The target is a DUF1801 domain-containing protein from a Saprospiraceae bacterium.

Target sequence: MAMKSVPATIEDYLNPLPDLVRMRMQQVAHTILEVCPEAQPTIQYGMPTFIWKGKVLIHYAAYKKHLGIYPVPTSGTDLVDLFKGYKTSGKGTIQFPLAENLPVELLREIIRYRMDLIQSKSNS

Starting minibinder sequence: MSKKKREALAIVEDIIRRFKEKGDPEAAKQFYLLYDVVEEAEDEDIDDLIESFKEEGIQALNN

Here is the predicted structure of the unmutated complex.
Amino acid sequence: MAMKSVPATIEDYLNPLPDLVRMRMQQVAHTILEVCPEAQPTIQYGMPTFIWKGKVLIHYAAYKKHLGIYPVPTSGTDLVDLFKGYKTSGKGTIQFPLAENLPVELLREIIRYRMDLIQSKSNS
Amino acid sequence: MSKKKREALAIVEDIIRRFKEKGDPEAAKQFYLLYDVVEEAEDEDIDDLIESFKEEGIQALNN
Repeated sequence: MAMKSVPATIEDYLNPLPDLVRMRMQQVAHTILEVCPEAQPTIQYGMPTFIWKGKVLIHYAAYKKHLGIYPVPTSGTDLVDLFKGYKTSGKGTIQFPLAENLPVELLREIIRYRMDLIQSKSNS
Repeated sequence: MSKKKREALAIVEDIIRRFKEKGDPEAAKQFYLLYDVVEEAEDEDIDDLIESFKEEGIQALNN
């Protein structure tokens, strides 16, 4: 039996996933690239990650019953009001249940928030 | 929580502590998400997570 290893690419991470889960993860990547076409895919901490302007834009990972999306705000923005109905950790994670369709519009808002934050730090 | 998860969390805490000791608390914040990653993981995936935390954490500390 081959030894397991940390995936080197997002494709390597996605390949062993069940079809539905892989499609949802691909949908996350498509949404990221729609909003932020210059984001670059990589693996960090064993999970799919997009980097923009040298900073983490979004990490996303597949778990048994949900996808994890991070980092998301915990306070200080109206965006947090849109997290109602989703489980959040209070440490910067939001969970998107696999039993439900991916909330693409919410994901777009998270990506825009992340881009604004990264841009403001670059201009400071 | 399982013994493997406690081991993984100890690594996360060590990485966070070492960044704070370097005087880079902003970089340490990037690792808070790893608490959630460990909490949500299945036990069969923990060994791979531990490997990735050690590799990526060491890499980040050495930058």

All structures and effects on binding described here come from computation, and none has been measured.

## Mutant 1: Y32D

Y32D, in the binder's second helix, is predicted to leave binding about the same. The starting design has no reliable docked position, so there are no old contacts to compare, and the new aspartate only grazes the target's K91. The starting design remains the baseline.

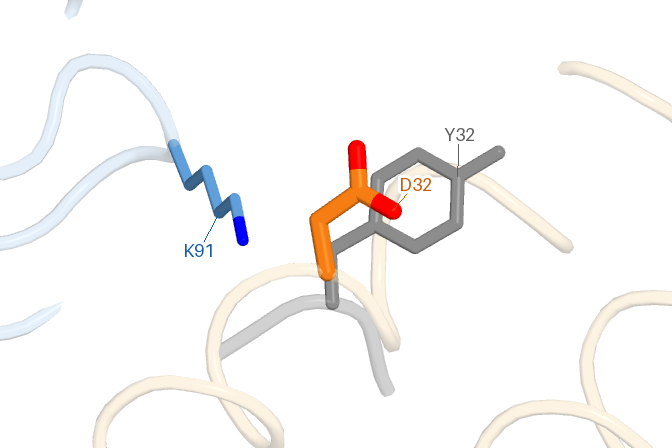
Y32D beside the target's K91, with the old side chain in gray, the new one in orange and target residues in blue. These views use one predicted model apiece and draw its polar contacts as dashes; the discussion ignores those that don't recur across predictions.

## Mutant 2: D48V

In the third helix, D48V is predicted to improve binding. Where the binder previously had no dependable placement, the valine now nestles against M3, K4, S5 and V6, a loop at the start of the target chain. A small nonpolar side chain probably suits this spot because it can lie against the loop without the cost of pulling a charge out of water. This mutant becomes the baseline.

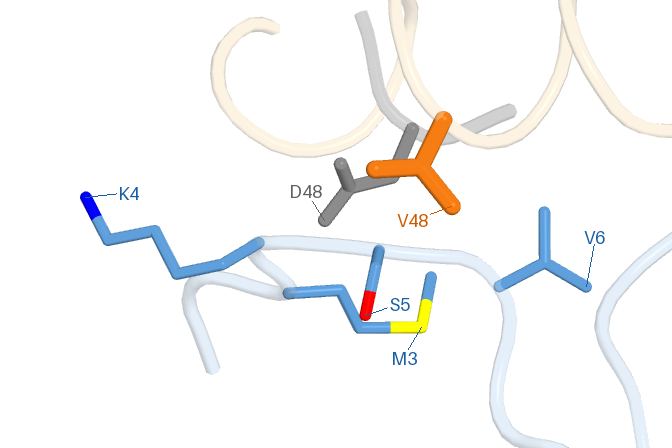
D48V with the target's M3, K4, S5 and V6.

## Mutant 3: Y35L

Y35L makes no appreciable difference to predicted binding. The tyrosine, in the second helix, rests against the target's K91, while leucine keeps no consistent contact with the target. That ring-to-lysine contact seems to contribute little here. The baseline keeps Y35.

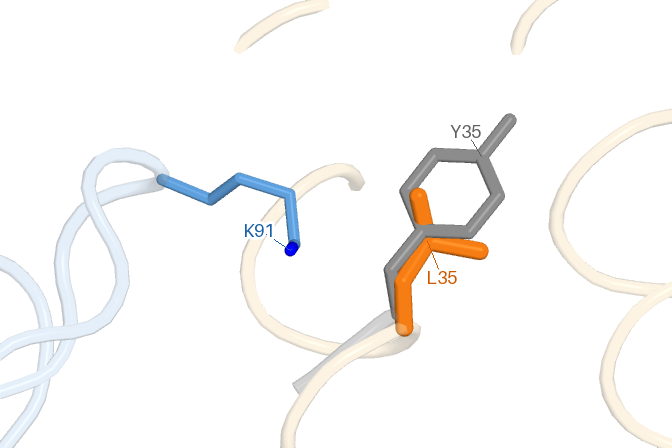
Y35L and the target's K91.

## Mutant 4: L34N

One position earlier in the helix, L34N is predicted to impair binding. The leucine lies against the target's Y45, and with asparagine in its place the binder no longer docks convincingly. An aromatic ring is a natural partner for a greasy side chain, and a short polar amide is probably a poor substitute. L34 stays.

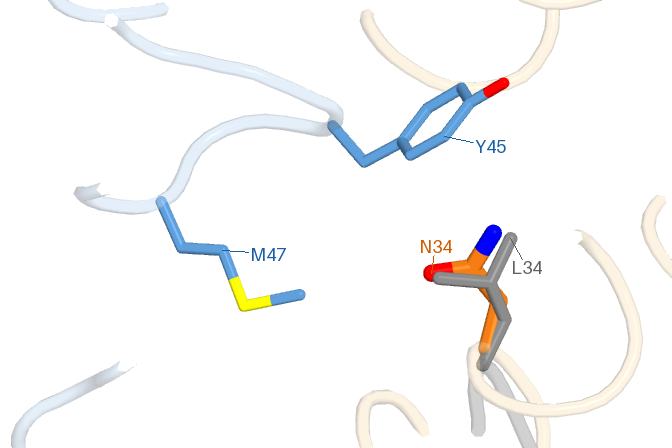
L34N with the target's Y45 and M47.

## Mutant 5: E40Q+F53W

Together, E40Q+F53W are predicted to improve binding. In the second helix, Q40 touches the target's Y63 and H66 as the glutamate did, but loses the hydrogen bond to H66. In the third helix, W53 keeps the phenylalanine's contact with the target's Y45 and adds a hydrogen bond to its backbone, something tryptophan's ring NH makes possible.

The second helix also shifts its contacts. The binder's Q30 forms a hydrogen bond to Y45 and L33 meets Y45 and M47, while D36 loses its hydrogen bonds to the target's S89 and T93, and V37 leaves M47. Neither change is tested alone, so the credit belongs to the pair, and both enter the baseline.

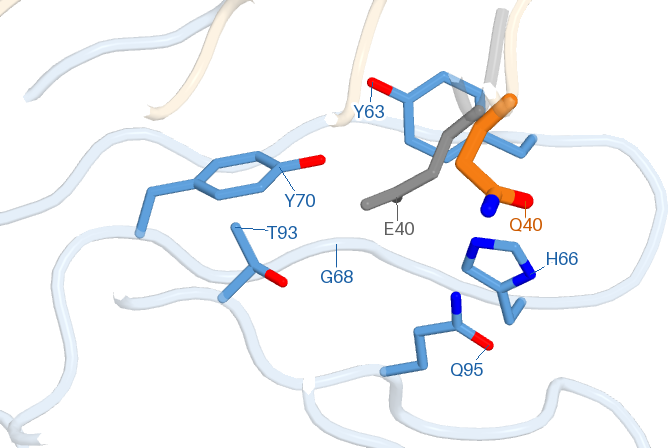
The E40Q change of this pair, with target residues including Y63, H66 and Y70.

## Mutant 6: L34N

On the updated baseline, L34N is predicted to impair binding severely. Asparagine only brushes the target's Y45, which leucine sat against. The binder's Q30 and L33 also lose hold of Y45, and L33 lets go of M47. D36 picks up contacts with the target's S89, K91 and T93, but these apparently cannot make up for the losses around the tyrosine. The change is dropped.

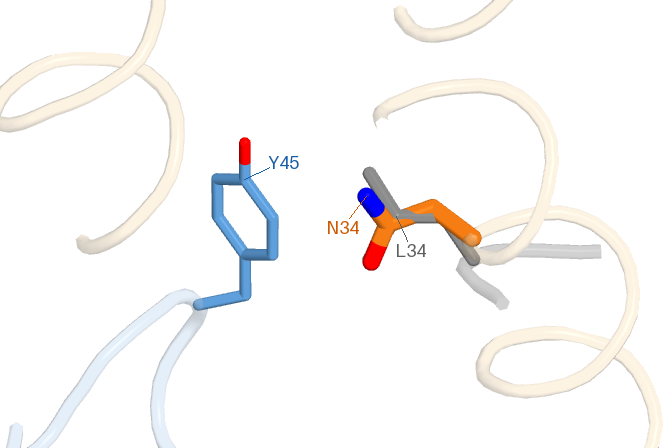
L34N next to the target's Y45.

## Mutant 7: Q30M

A large loss of predicted binding follows from Q30M, in the second helix. Glutamine forms a hydrogen bond to the target's Y45, whereas methionine has no amide and finds no lasting contact. Once again the binder's L33 comes away from Y45 and M47, while D36 regains its bonds to the target's S89 and T93 and V37 returns to M47. The damage may lie in this wider rearrangement as much as in the missing bond. Q30 is retained.

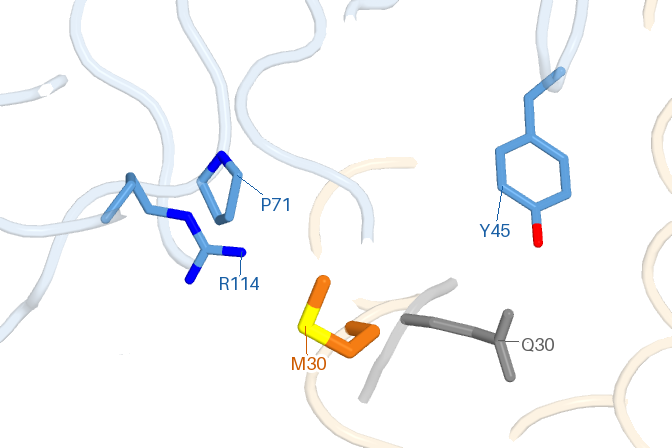
Q30M with the target's Y45, P71 and R114.

## Mutant 8: Q40N

Shortening the side chain with Q40N is predicted to improve binding. Asparagine touches the same target residues as glutamine, Y63 and H66, and the binder's neighbouring A41 now reaches Y63 too. With one fewer methylene, the amide may let this end of the second helix settle closer to the target. N40 joins the baseline.

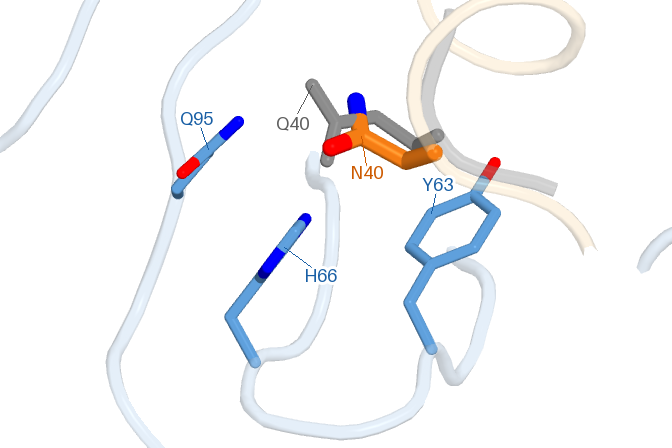
Q40N with the target's Y63, H66 and Q95.

## Mutant 9: Q30M

With N40 in place, Q30M is predicted to impair binding. Here glutamine only skims the target's Y45, and methionine finds partners of its own in the target's V56 and P71. Meanwhile the binder's L33 loses Y45 and A41 loses Y63. Since Q30 has no hydrogen bond to give up this time, a likelier common thread is that methionine disturbs how the helix sits, separating L33 from Y45 in both cases. The baseline stays as it is.

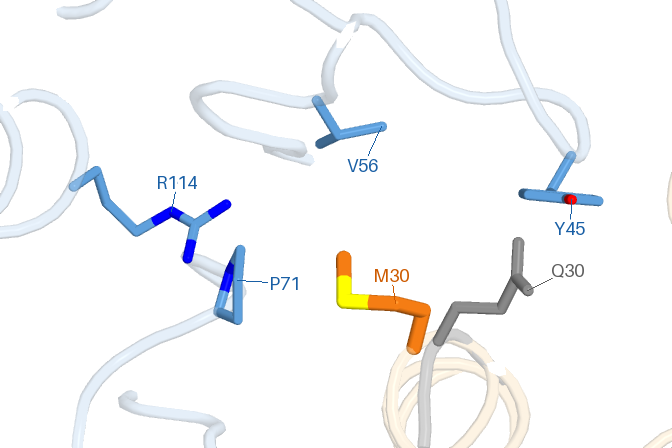
Q30M with the target's Y45, V56, P71 and R114.

## Mutant 10: L34V

L34V is predicted to impair binding sharply. Valine is still hydrophobic, yet it cannot maintain leucine's contact with the target's Y45. It is shorter and branches right beside the backbone, which also makes it less comfortable in a helix. The position seems to need reach as well as nonpolar character, and leucine stays.

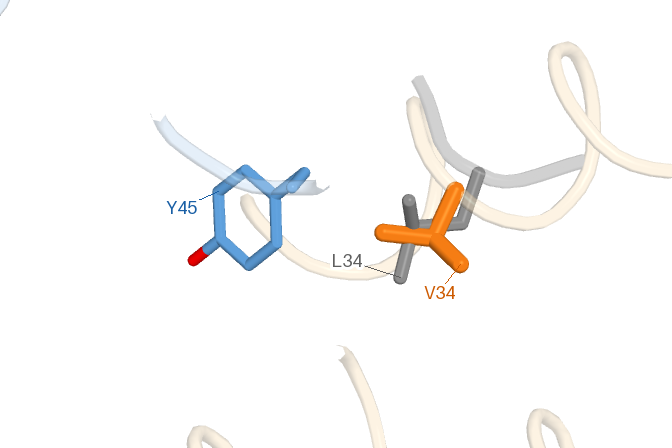
L34V beside the target's Y45.

## Mutant 11: V48Y

The model predicts that V48Y impairs binding. Valine covers the target's M3 through V6, while tyrosine's contacts slide along to K4 through P7. The binder's D45 loses its contact with M3, including a backbone hydrogen bond, and A41 parts from the target's Y63. The larger ring probably keeps the third helix from seating against the start of the loop. V48 is kept.

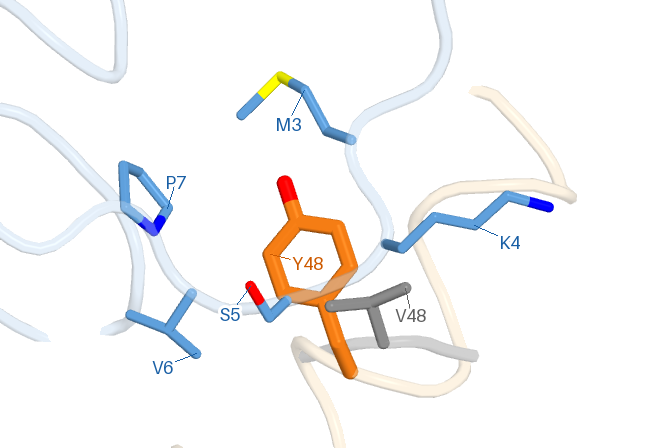
V48Y along the target's K4, S5, V6 and P7, with M3 also drawn.

## Mutant 12: L34N

Tried on the baseline carrying N40, L34N is predicted to impair binding heavily. Leucine's contact with the target's Y45 gives way to glancing touches on Y45 and M47. The binder's L33 loses the target's M47 and H59, and A41 loses Y63. In the third helix, E51 and S52 gain the target's V6, and S52 also meets Y45, but this does not appear to compensate. L34 remains.

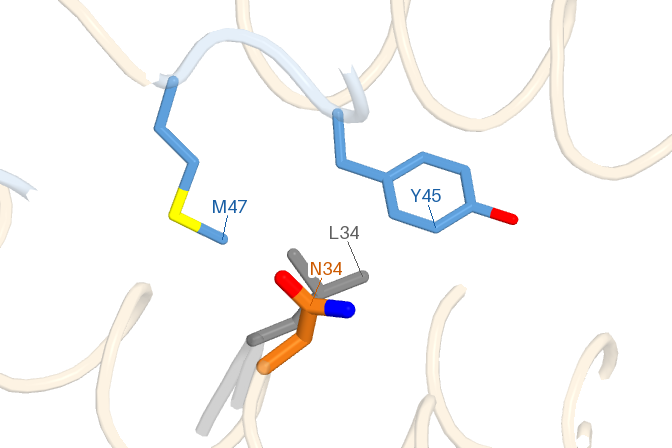
L34N near the target's Y45 and M47.

## Mutant 13: F19L

F19L, in the first helix, is predicted to improve binding. Neither side chain makes steady contact with the target, and the only difference at the interface is a lost hydrogen bond from the binder's E56 to the backbone of the target's Y45. The contacts do not explain the gain, though altered packing among the binder's own helices is one possibility. L19 is carried forward.

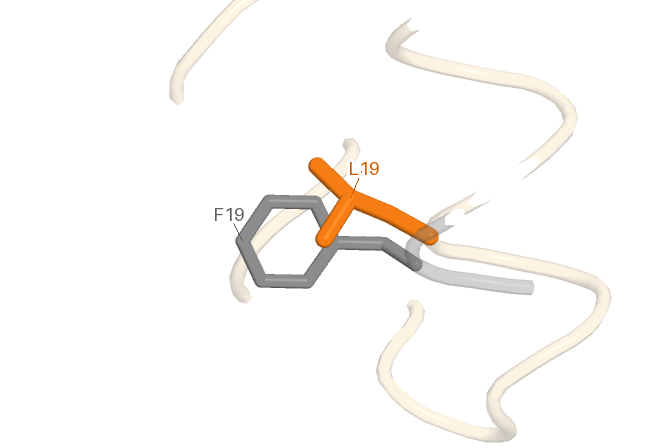
F19L, with no target residue near enough to be drawn.

## Mutant 14: N40Q

Going back to glutamine with N40Q is predicted to impair binding. Both amides touch the target's Y63 and H66, and glutamine even adds hydrogen bonds to H66 and Y70. Elsewhere, the binder's Q30 backbone bonds to the target's Y45, D36 trades its bond to Y70 for bonds to S89 and T93, and Y32 and Y35 both leave the target's K91. As in mutant 8, the shorter amide is preferred, which suggests that fit matters more here than extra hydrogen bonds. The baseline keeps N40.

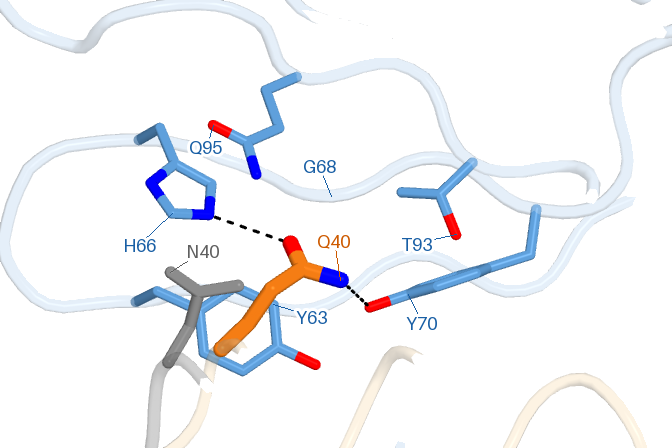
N40Q among target residues including Y63, H66 and Y70.

## Mutant 15: E42D

Predicted binding is essentially unchanged by E42D, in the loop between the second and third helices. Glutamate passes lightly by the target's K64, and aspartate just as lightly by its M1. The charge is preserved and neither side chain is really engaged, which fits a position at the fringe of the interface. The change is not adopted.

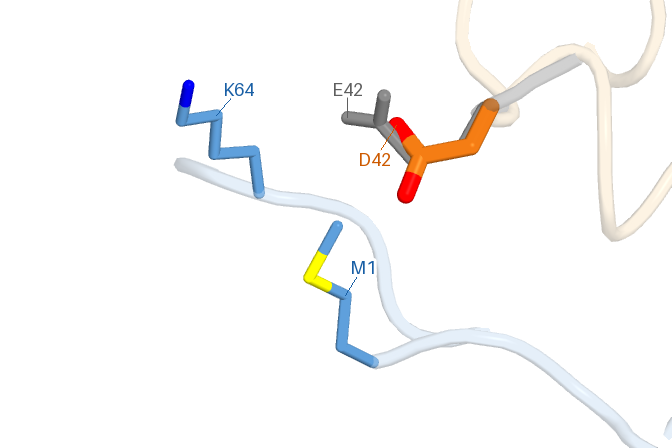
E42D with the target's M1 and K64.

## Mutant 16: L33W+N40K

The combination L33W+N40K is predicted to impair binding substantially. In the second helix, tryptophan keeps leucine's contacts with the target's Y45, M47, H59 and Y70, and its backbone forms a hydrogen bond with that of the target's K91. Lysine at position 40 still touches Y63 but loses H66. The binder's A41 also leaves Y63, D36 moves from Y70 to S89 and T93, and V37 gains M47.

Tryptophan may be too bulky, or lysine too long and charged for a site that prefers asparagine, but the two effects cannot be separated. Neither change is kept.

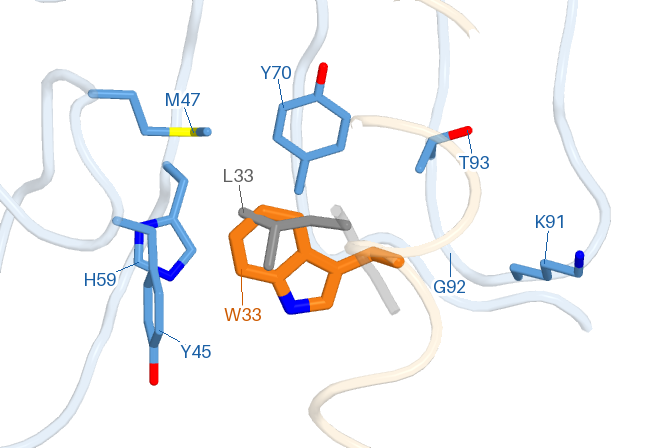
The L33W change of this pair, with target residues including Y45, M47, H59, Y70 and K91.

## Mutant 17: L33F

On its own, L33F is predicted to improve binding. Phenylalanine meets the same target residues as leucine: Y45, M47, H59 and Y70. Its flat ring plausibly fills this largely aromatic patch more fully. Around it, the binder's D36 leaves Y70 to touch S89 and form a hydrogen bond to T93, V37 gains M47, and Y32 loses the target's K91. Similar D36 and V37 shifts occur in mutants that fare poorly, so the ring itself is the likelier explanation. This mutant becomes the baseline.

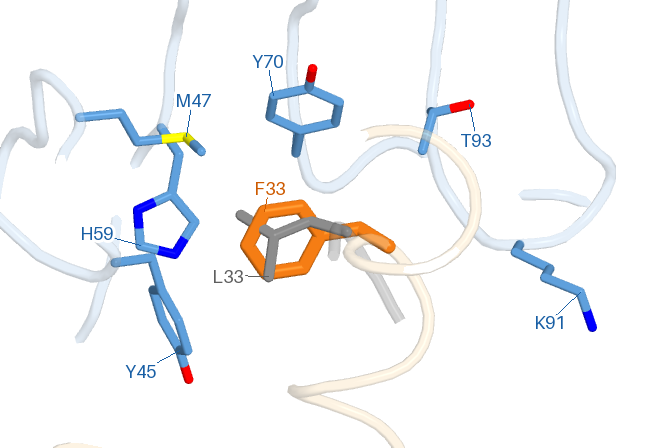
L33F with the target's Y45, M47, H59, Y70, K91 and T93.

## The resulting design

Mutant 17 is the best design overall, carrying F19L+L33F+E40N+D48V+F53W. It is predicted to bind far better than the starting design, and its interface is modelled with confidence.

Final sequence: MSKKKREALAIVEDIIRRLKEKGDPEAAKQFYFLYDVVENAEDEDIDVLIESWKEEGIQALNN

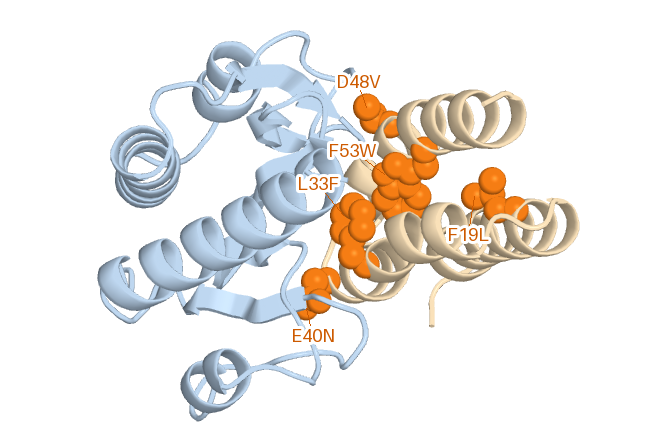
The whole final complex, with the target in pale blue, the binder in pale orange and side chains that differ from the start as orange spheres.

## What this target wants

The predictions favor a binder that surrounds the target's Y45 using its second and third helices. The binder's F31, F33, L34, S52, W53 and E56 all touch this tyrosine, with S52 and W53 also forming hydrogen bonds to its backbone. Leucine is favored at position 34, and phenylalanine at 33, where it extends the contact to the target's M47, H59 and Y70. Tryptophan fits at 53, although its benefit is seen only together with E40Q.

Two other sites favor compact side chains. Valine at 48 lies along the target's M3 to V6, supported by the binder's D45 and L49 at M3, and a short, neutral asparagine at 40 sits against the target's Y63 and H66. Away from the interface, leucine is preferred to phenylalanine at 19.

The predictions argue against asparagine or valine at 34, methionine at 30, aspartate or tyrosine at 48, a return to glutamine at 40, and the L33W+N40K pair. The changes tried at 32, 35 and 42 matter little. New hydrogen bonds alone are a poor guide, since several mutants gain them while losing predicted binding. The more dependable preference is for close nonpolar contact around the target's Y45, with side chains sized to their sites on either side.